The target is the addiction module antidote protein of the HigA family, from Hyphomicrobiales.

Target sequence: MRHKIPPTHPGEVLKEDFLGPMDMSANKLASHIGVPTNRITAIIRGERGVTAETALLFARAFGMSSDFWMGLQNSYDIETARDESEARISAVRKLPALNKKKAA

Starting nanobody sequence: QVKLQQSGGGLVQPGGSLRLSCAASESIRYILRTGWYRQAPGNQRELVATIILDVASNYADSVKGRFTISRDNAKNTVYLQMNNLEPGDTAVYYCNLRQLESGFKRVEYWGQGTQVTVSS

The two are predicted to dock like this:
């Protein structure tokens, strides 16, 4: 297997690409959007994912769309599942009804 | 693969102005940050100015009030307007782009560098 790059958790992006460059603490962000601080710190540590509600709050706070945050979470979840269940997933065949080519 | 093409450097007298440009070869969907760094001979590369997302700009203390970073999304270009240049601003200036690519992977690109020389 070629070198596998671990999937990027949304909390890593939040910490390194948003809060760090803005010199903003997790506590300050949490206070700004009205959530407990440990929600933000758990996300940063990769212990909690970004839910739809959190993505909407982040979209309001940072001016990015909620699709940005949900895309990060979705990508993380897909890659994690792929890494954990590759053999099982690869064994699934396309449904036979979908293998027919369109009549010309 | 994104390529960053820089232009706009050169020789200028103290107190003068230059505008640096950095054009990306492709349209970029998820920019995390973009900006300018500089490196003078014998020094480490240092941050000059960044744009985080579309809104937040951050400047090194040494350039605040003199330099302005901006971005034109339609042209995929970031600019650095440098006013009241000083001999201490002499350096090679590098543009930088960090973005999310396919699979939401973070990737970082650097321009080729543009020499800025402020002659005393």

Every structure and binding effect described here is computed rather than measured.

Round 1. Tighter or looser binding after L32I+K105R in the nanobody?

Prediction: Looser. In the starting design, Leu32 in CDR1 rests against the target's Asp17 and Phe68, while Lys105 in CDR3 has no steady partner. The variant cannot be placed reliably on the target, so its contacts are unknown. The starting sequence remains the working design.

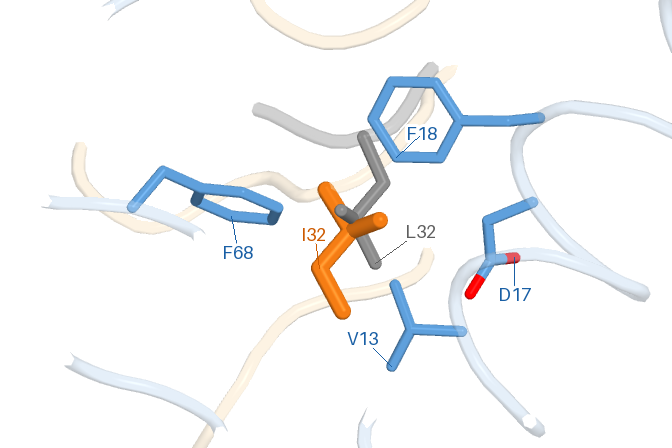
L32I near target Val13, Asp17, Phe18 and Phe68, with the old side chain gray, the new one orange and target residues blue. The close-ups each come from a single predicted structure, whose polar contacts are dashed; the text goes by what most predictions agree on, which may be fewer bonds.

Round 2. Does L32I alone hurt binding?

Prediction: Yes, it hurts, and it is dropped. Again no dependable complex emerges. Isoleucine is as hydrophobic as leucine but branches closer to the backbone, which suggests that shape matters beside target Asp17 and Phe68.

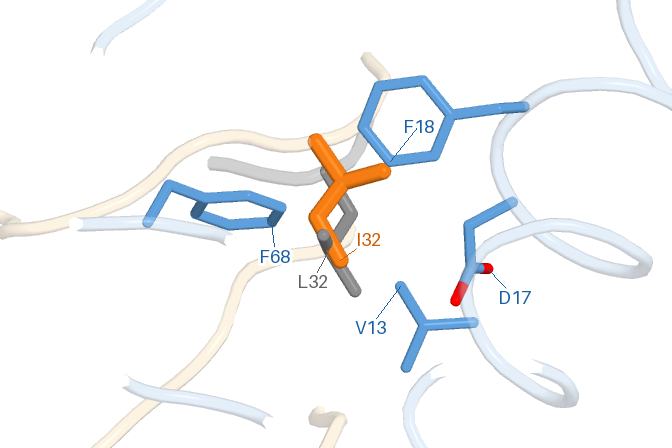
L32I with target Val13, Asp17, Phe18 and Phe68.

Round 3. Does N58V+F104L sacrifice binding strength?

Prediction: No, strength improves, and both replacements enter the working design. In CDR2, Asn58 only grazes target Pro21, whereas Val58 makes a nonpolar contact with target Met22. In CDR3, Phe104 lies against target Gly71, Leu72 and Ser75. The smaller Leu104 meets Ser75 and Glu79 and forms backbone hydrogen bonds with target Thr8. Elsewhere, binder Ile52 shifts from target Pro21 to Phe18. Either replacement could be behind the gain.

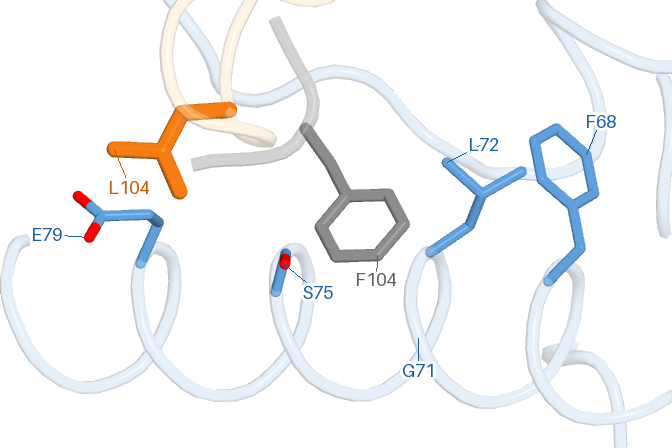
F104L with target Phe68, Gly71, Leu72, Ser75 and Glu79.

Round 4. Is R98N+R106H likely to hurt the interaction?

Prediction: Yes, badly, so both arginines stay. These CDR3 residues form salt bridges with an acidic patch on the target: Arg98 with Glu16 and Asp17, and Arg106 with those two and Glu12. The variant has no trustworthy placement, but asparagine and histidine are shorter and largely uncharged, so they probably cannot sustain the bridges.

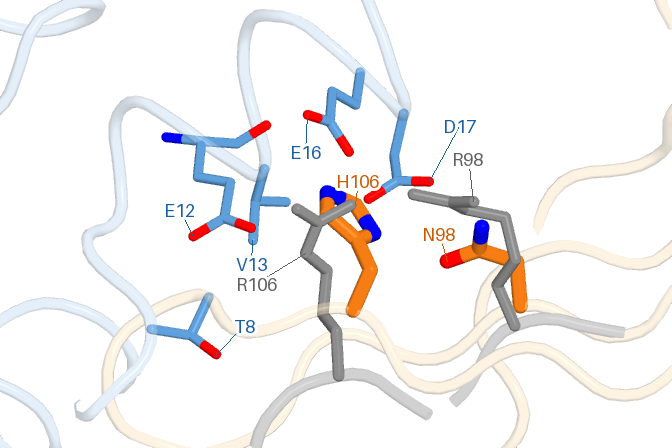
R98N+R106H laid onto the earlier design's pose, with target Thr8, Glu12, Glu16 and Asp17.

Round 5. True or false: the I52R variant would outperform the working design in binding.

Prediction: False, it would fall far short and is discarded. Ile52 in CDR2 sits against target Phe18. Where arginine would lie is unresolved, though a long, charged side chain plausibly suits this hydrophobic spot poorly.

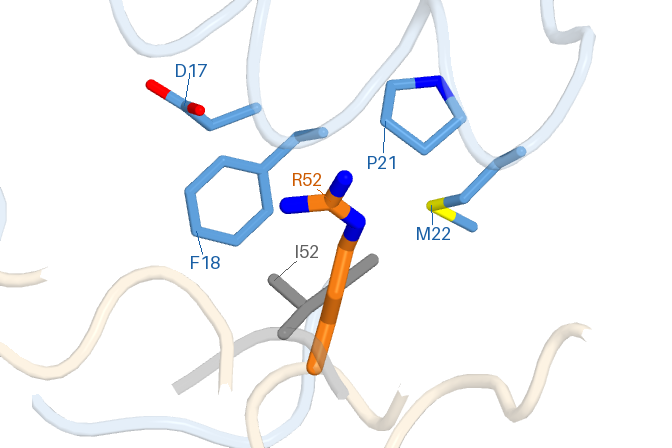
I52R with target Asp17, Phe18, Pro21 and Met22.

Round 6. Evaluate I52Q+L104I: better binder, worse binder, or equivalent?

Prediction: A much worse binder, and neither replacement is kept. Glutamine brings a polar group to the position facing target Phe18, while isoleucine alters the branching of a residue that contacts target Thr8, Ser75 and Glu79. Either could be costly, and there is no reliable structure to tell them apart.

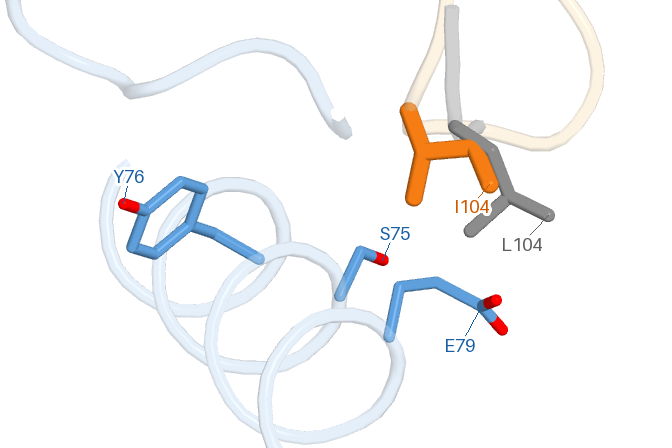
L104I with target Ser75, Tyr76 and Glu79.

Round 7. Tighter or looser binding after R33L?

Prediction: Tighter, and Leu33 is carried forward. Arg33 in CDR1 touches target Asp17 and Pro21, with a salt bridge to Asp17 and a hydrogen bond to the backbone of target Glu16. Leucine keeps the packing without the polar bonds. Binder Arg98 takes over the backbone hydrogen bond, although it and Arg106 lose their salt bridges to Glu16. The contacts do not clearly explain the gain; perhaps a third arginine crowds Asp17.

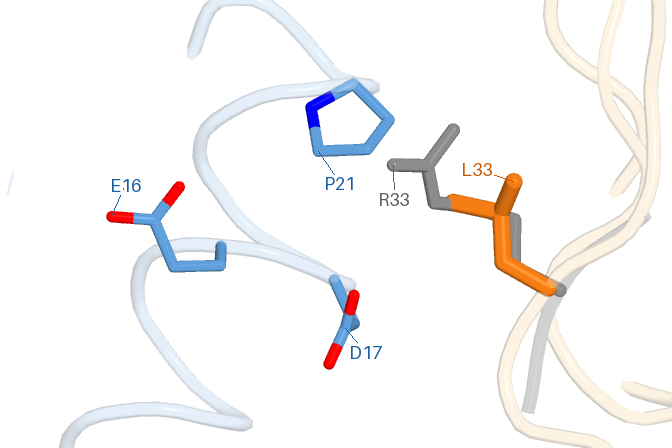
R33L with target Glu16, Asp17 and Pro21.

Round 8. Does L32I+I52T hurt binding?

Prediction: Yes, severely, and the pair is set aside. Binder Leu32 nestles among target Val13, Asp17 and Phe68, and Ile52 against target Phe18 and Met22. The new contacts cannot be established. L32I is already unfavorable alone, and the smaller, more polar threonine may weaken a second hydrophobic contact.

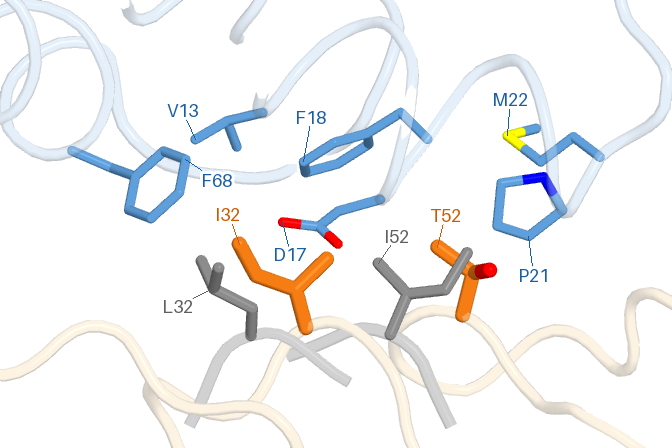
L32I+I52T with target Val13, Asp17, Phe18, Met22 and Phe68.

Round 9. Does I52L+K105R sacrifice binding strength?

Prediction: Yes, a great deal, so the working design stands. Binder Lys105 only brushes target Ile5 and Thr8 and seems to have little to lose. Ile52 may need its exact shape to fit target Phe18 and Met22, but with two replacements and no credible complex, that is tentative.

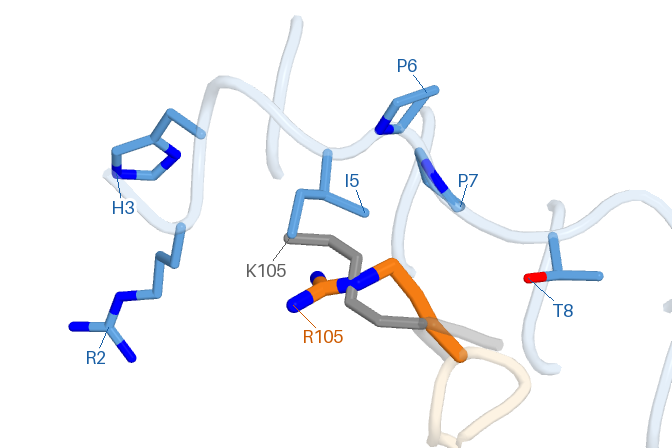
K105R with target Arg2, His3, Ile5, Pro6, Pro7 and Thr8.

Round 10. Is V55I+K105R likely to hurt the interaction?

Prediction: No, it should help, and both are adopted. Val55 in CDR2 touches target Met64, and the larger Ile55 reaches Phe18 as well. Where Lys105 hardly engages, Arg105 hydrogen-bonds to the backbone of target Ile5, lies along Ile5, Pro7 and Glu79, and forms a salt bridge with Glu79. The credit cannot be divided, but arginine's fit here points to I52L as the likelier liability in round 9.

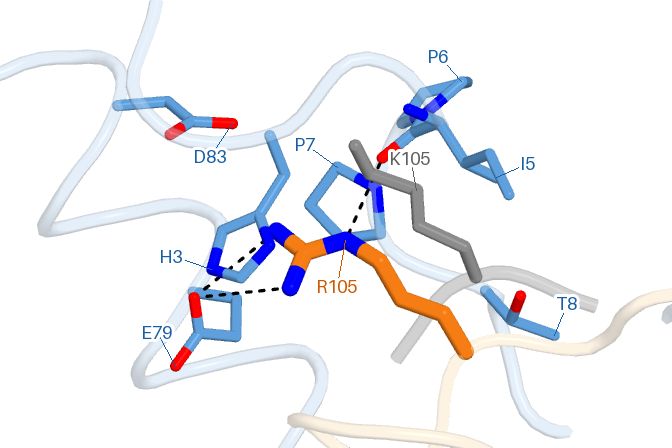
K105R with target Ile5, Pro7, Thr8, Glu79 and Asp83.

Round 11. True or false: L32I+V58I would bind better than the working design.

Prediction: False, it would do far worse and is not retained. Binder Leu32 contacts target Val13, Asp17 and Phe68, and Val58 contacts target Met22. The variant's position is uncertain. L32I is the natural suspect, leaving the effect of extra bulk at binder position 58 unknown.

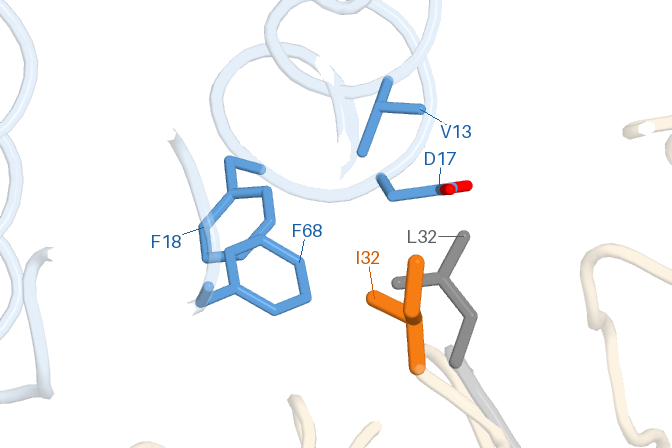
L32I beside target Val13, Asp17, Phe18 and Phe68.

Round 12. Evaluate Y30I+L100T: better binder, worse binder, or equivalent?

Prediction: A far worse binder, so both are dropped. Tyr30 in CDR1 leans on target Phe68, and Leu100 in CDR3 on Leu72, one helical turn away. No firm model of the new contacts exists, but the smaller side chains may cover this hydrophobic face less well.

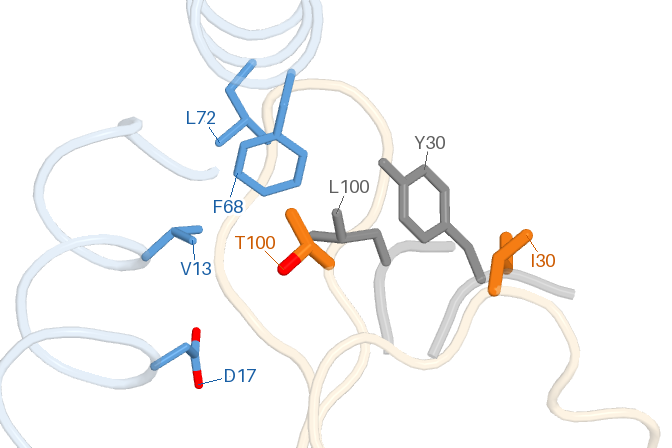
Y30I+L100T laid onto the earlier design's pose, with target Val13, Asp17, Phe68 and Leu72.

Round 13. Tighter or looser binding after I52F+V58R?

Prediction: Much looser, and the working design is unchanged. Binder Ile52 and Val58 offer compact nonpolar surfaces to target Phe18 and Met22, respectively. A bulky ring or an added charge could disturb that fit, although the variant cannot be positioned well enough to show how.

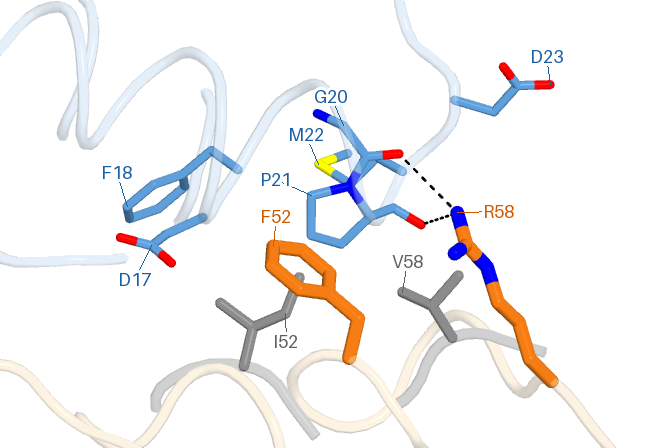
I52F+V58R with target Asp17, Phe18, Pro21, Met22 and Asp23.

Round 14. Does V58W+R105I hurt binding?

Prediction: Yes, greatly, and neither is kept. Isoleucine cannot reproduce binder Arg105's side-chain bonds to target Glu79 and the Ile5 backbone. Tryptophan may also be too large for valine's place beside target Met22. Both explanations are inferences, as the new complex is unresolved.

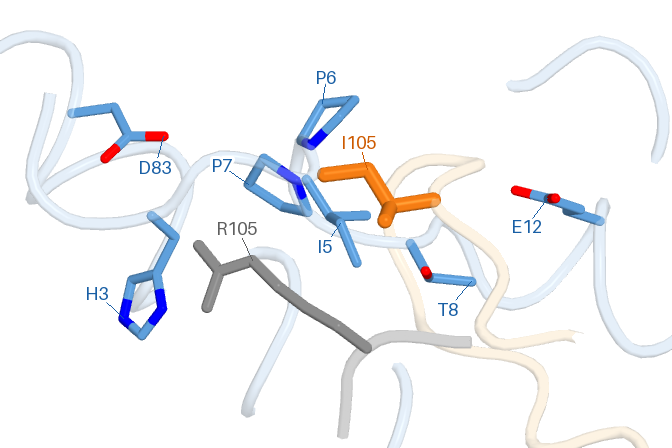
R105I laid onto the earlier design's pose, with target Ile5, Pro6, Pro7, Thr8 and Asp83.

Round 15. Does L100G+L104F sacrifice binding strength?

Prediction: Yes, heavily, so both leucines remain. Binder Leu100 touches target Leu72, and Leu104 now sits against target Gly71, Leu72 and Ser75. The variant yields no reliable arrangement. Since phenylalanine fits at 104 in the starting design, glycine may be the greater problem: it removes a side chain and makes the loop more flexible.

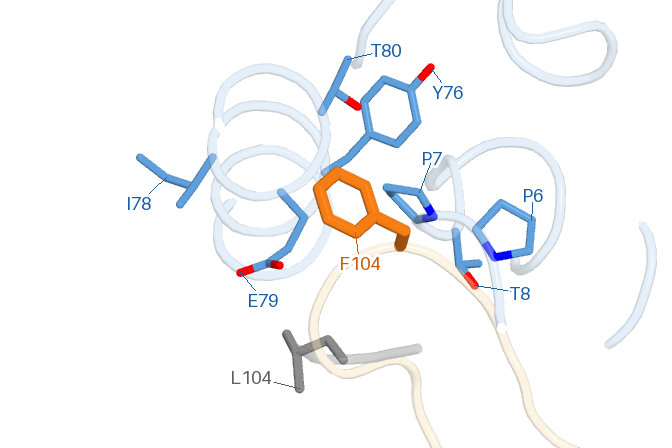
L104F laid onto the earlier design's pose, with target Pro7, Thr8, Tyr76 and Glu79.

Round 16. Is L53M+G103T likely to hurt the interaction?

Prediction: No, it should help, and both join the working design. In CDR2, Leu53 contacts target Phe18 and Phe68, and the longer, flexible Met53 adds target Met64. In CDR3, Gly103 skims target Ser75 and Glu79, whereas Thr103 makes a backbone hydrogen bond to Ser75 and rests on Glu79. Binder Ile52 regains target Met22 as Val58 loses it, and Ile55 lets go of Met64. A closer fit at either replaced position could explain the gain.

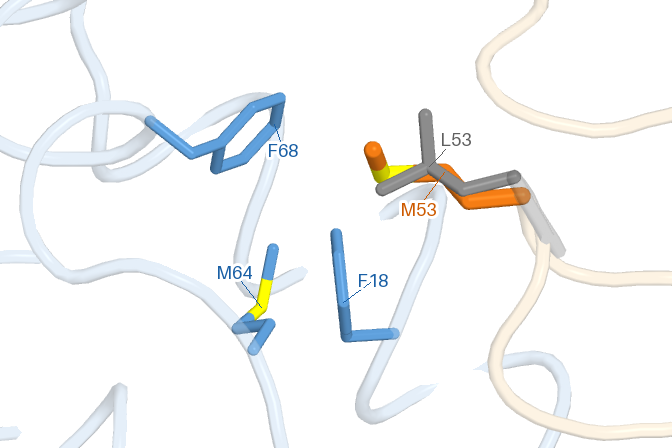
L53M with target Phe18, Met64 and Phe68.

Round 17. True or false: L32I+A56I would outperform the working design in binding.

Prediction: False, it would underperform and is left behind. Of binder Leu32's target partners, Ile32 keeps Asp17 but loses Val13 and Phe68, supporting the idea that branching matters. In CDR2, Ala56 has no stable contact, while Ile56 reaches target Met22 and Phe62. That apparently fails to offset the losses, which include binder Arg105's packing against target Pro7 and Glu79.

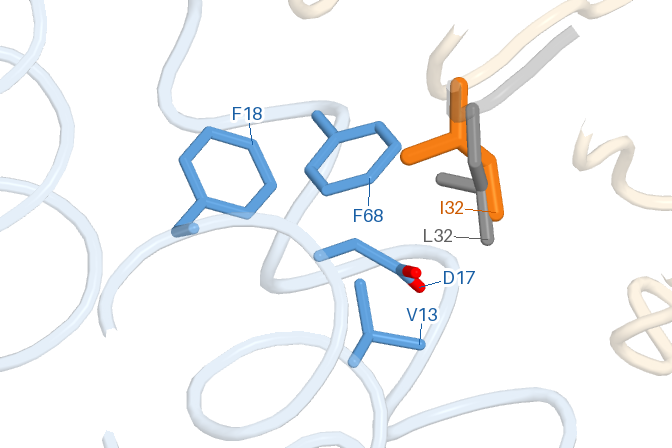
L32I among target Val13, Asp17, Phe18 and Phe68.

The best design overall comes from round 16. It carries R33L+L53M+V55I+N58V+G103T+F104L+K105R, has a confidently modelled interface, and is predicted to bind far better than the start.

Final nanobody sequence: QVKLQQSGGGLVQPGGSLRLSCAASESIRYILLTGWYRQAPGNQRELVATIIMDIASVYADSVKGRFTISRDNAKNTVYLQMNNLEPGDTAVYYCNLRQLESTLRRVEYWGQGTQVTVSS

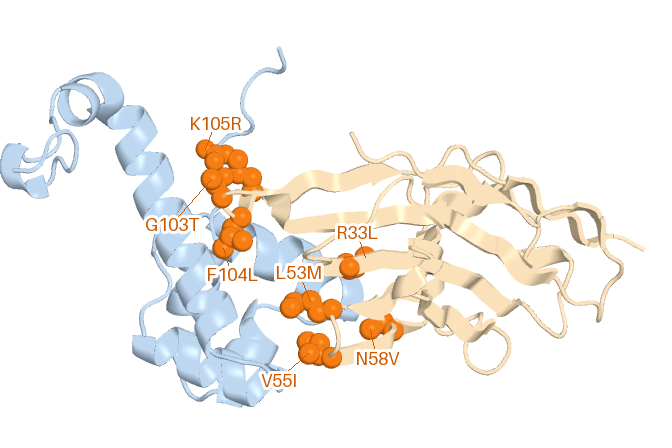
The whole final complex, with the target pale blue, the binder pale orange and side chains that differ from the start as orange spheres.

The predictions favor a binder that covers the target's hydrophobic surface with closely fitted side chains. In CDR1, that means Tyr30 and Leu32 against target Phe68, and Leu33 against target Asp17 and Pro21. In CDR2, Ile52, Met53 and Ile55 gather around target Phe18. In CDR3, Leu100, Thr103 and Leu104 follow the target's helical face from Phe68 to Glu79. The acidic patches favor arginine, with binder Arg98 and Arg106 at target Glu12, Glu16 and Asp17, and Arg105 between target Glu79 and Ile5.

The clearest things to avoid, each unfavorable alone in the predictions, are isoleucine at binder position 32 and arginine at 52. Paired replacements argue less directly against the other substitutes tried for Ile52, large residues at 58, smaller ones at 30 and 100, and giving up the CDR3 arginines that contact the target.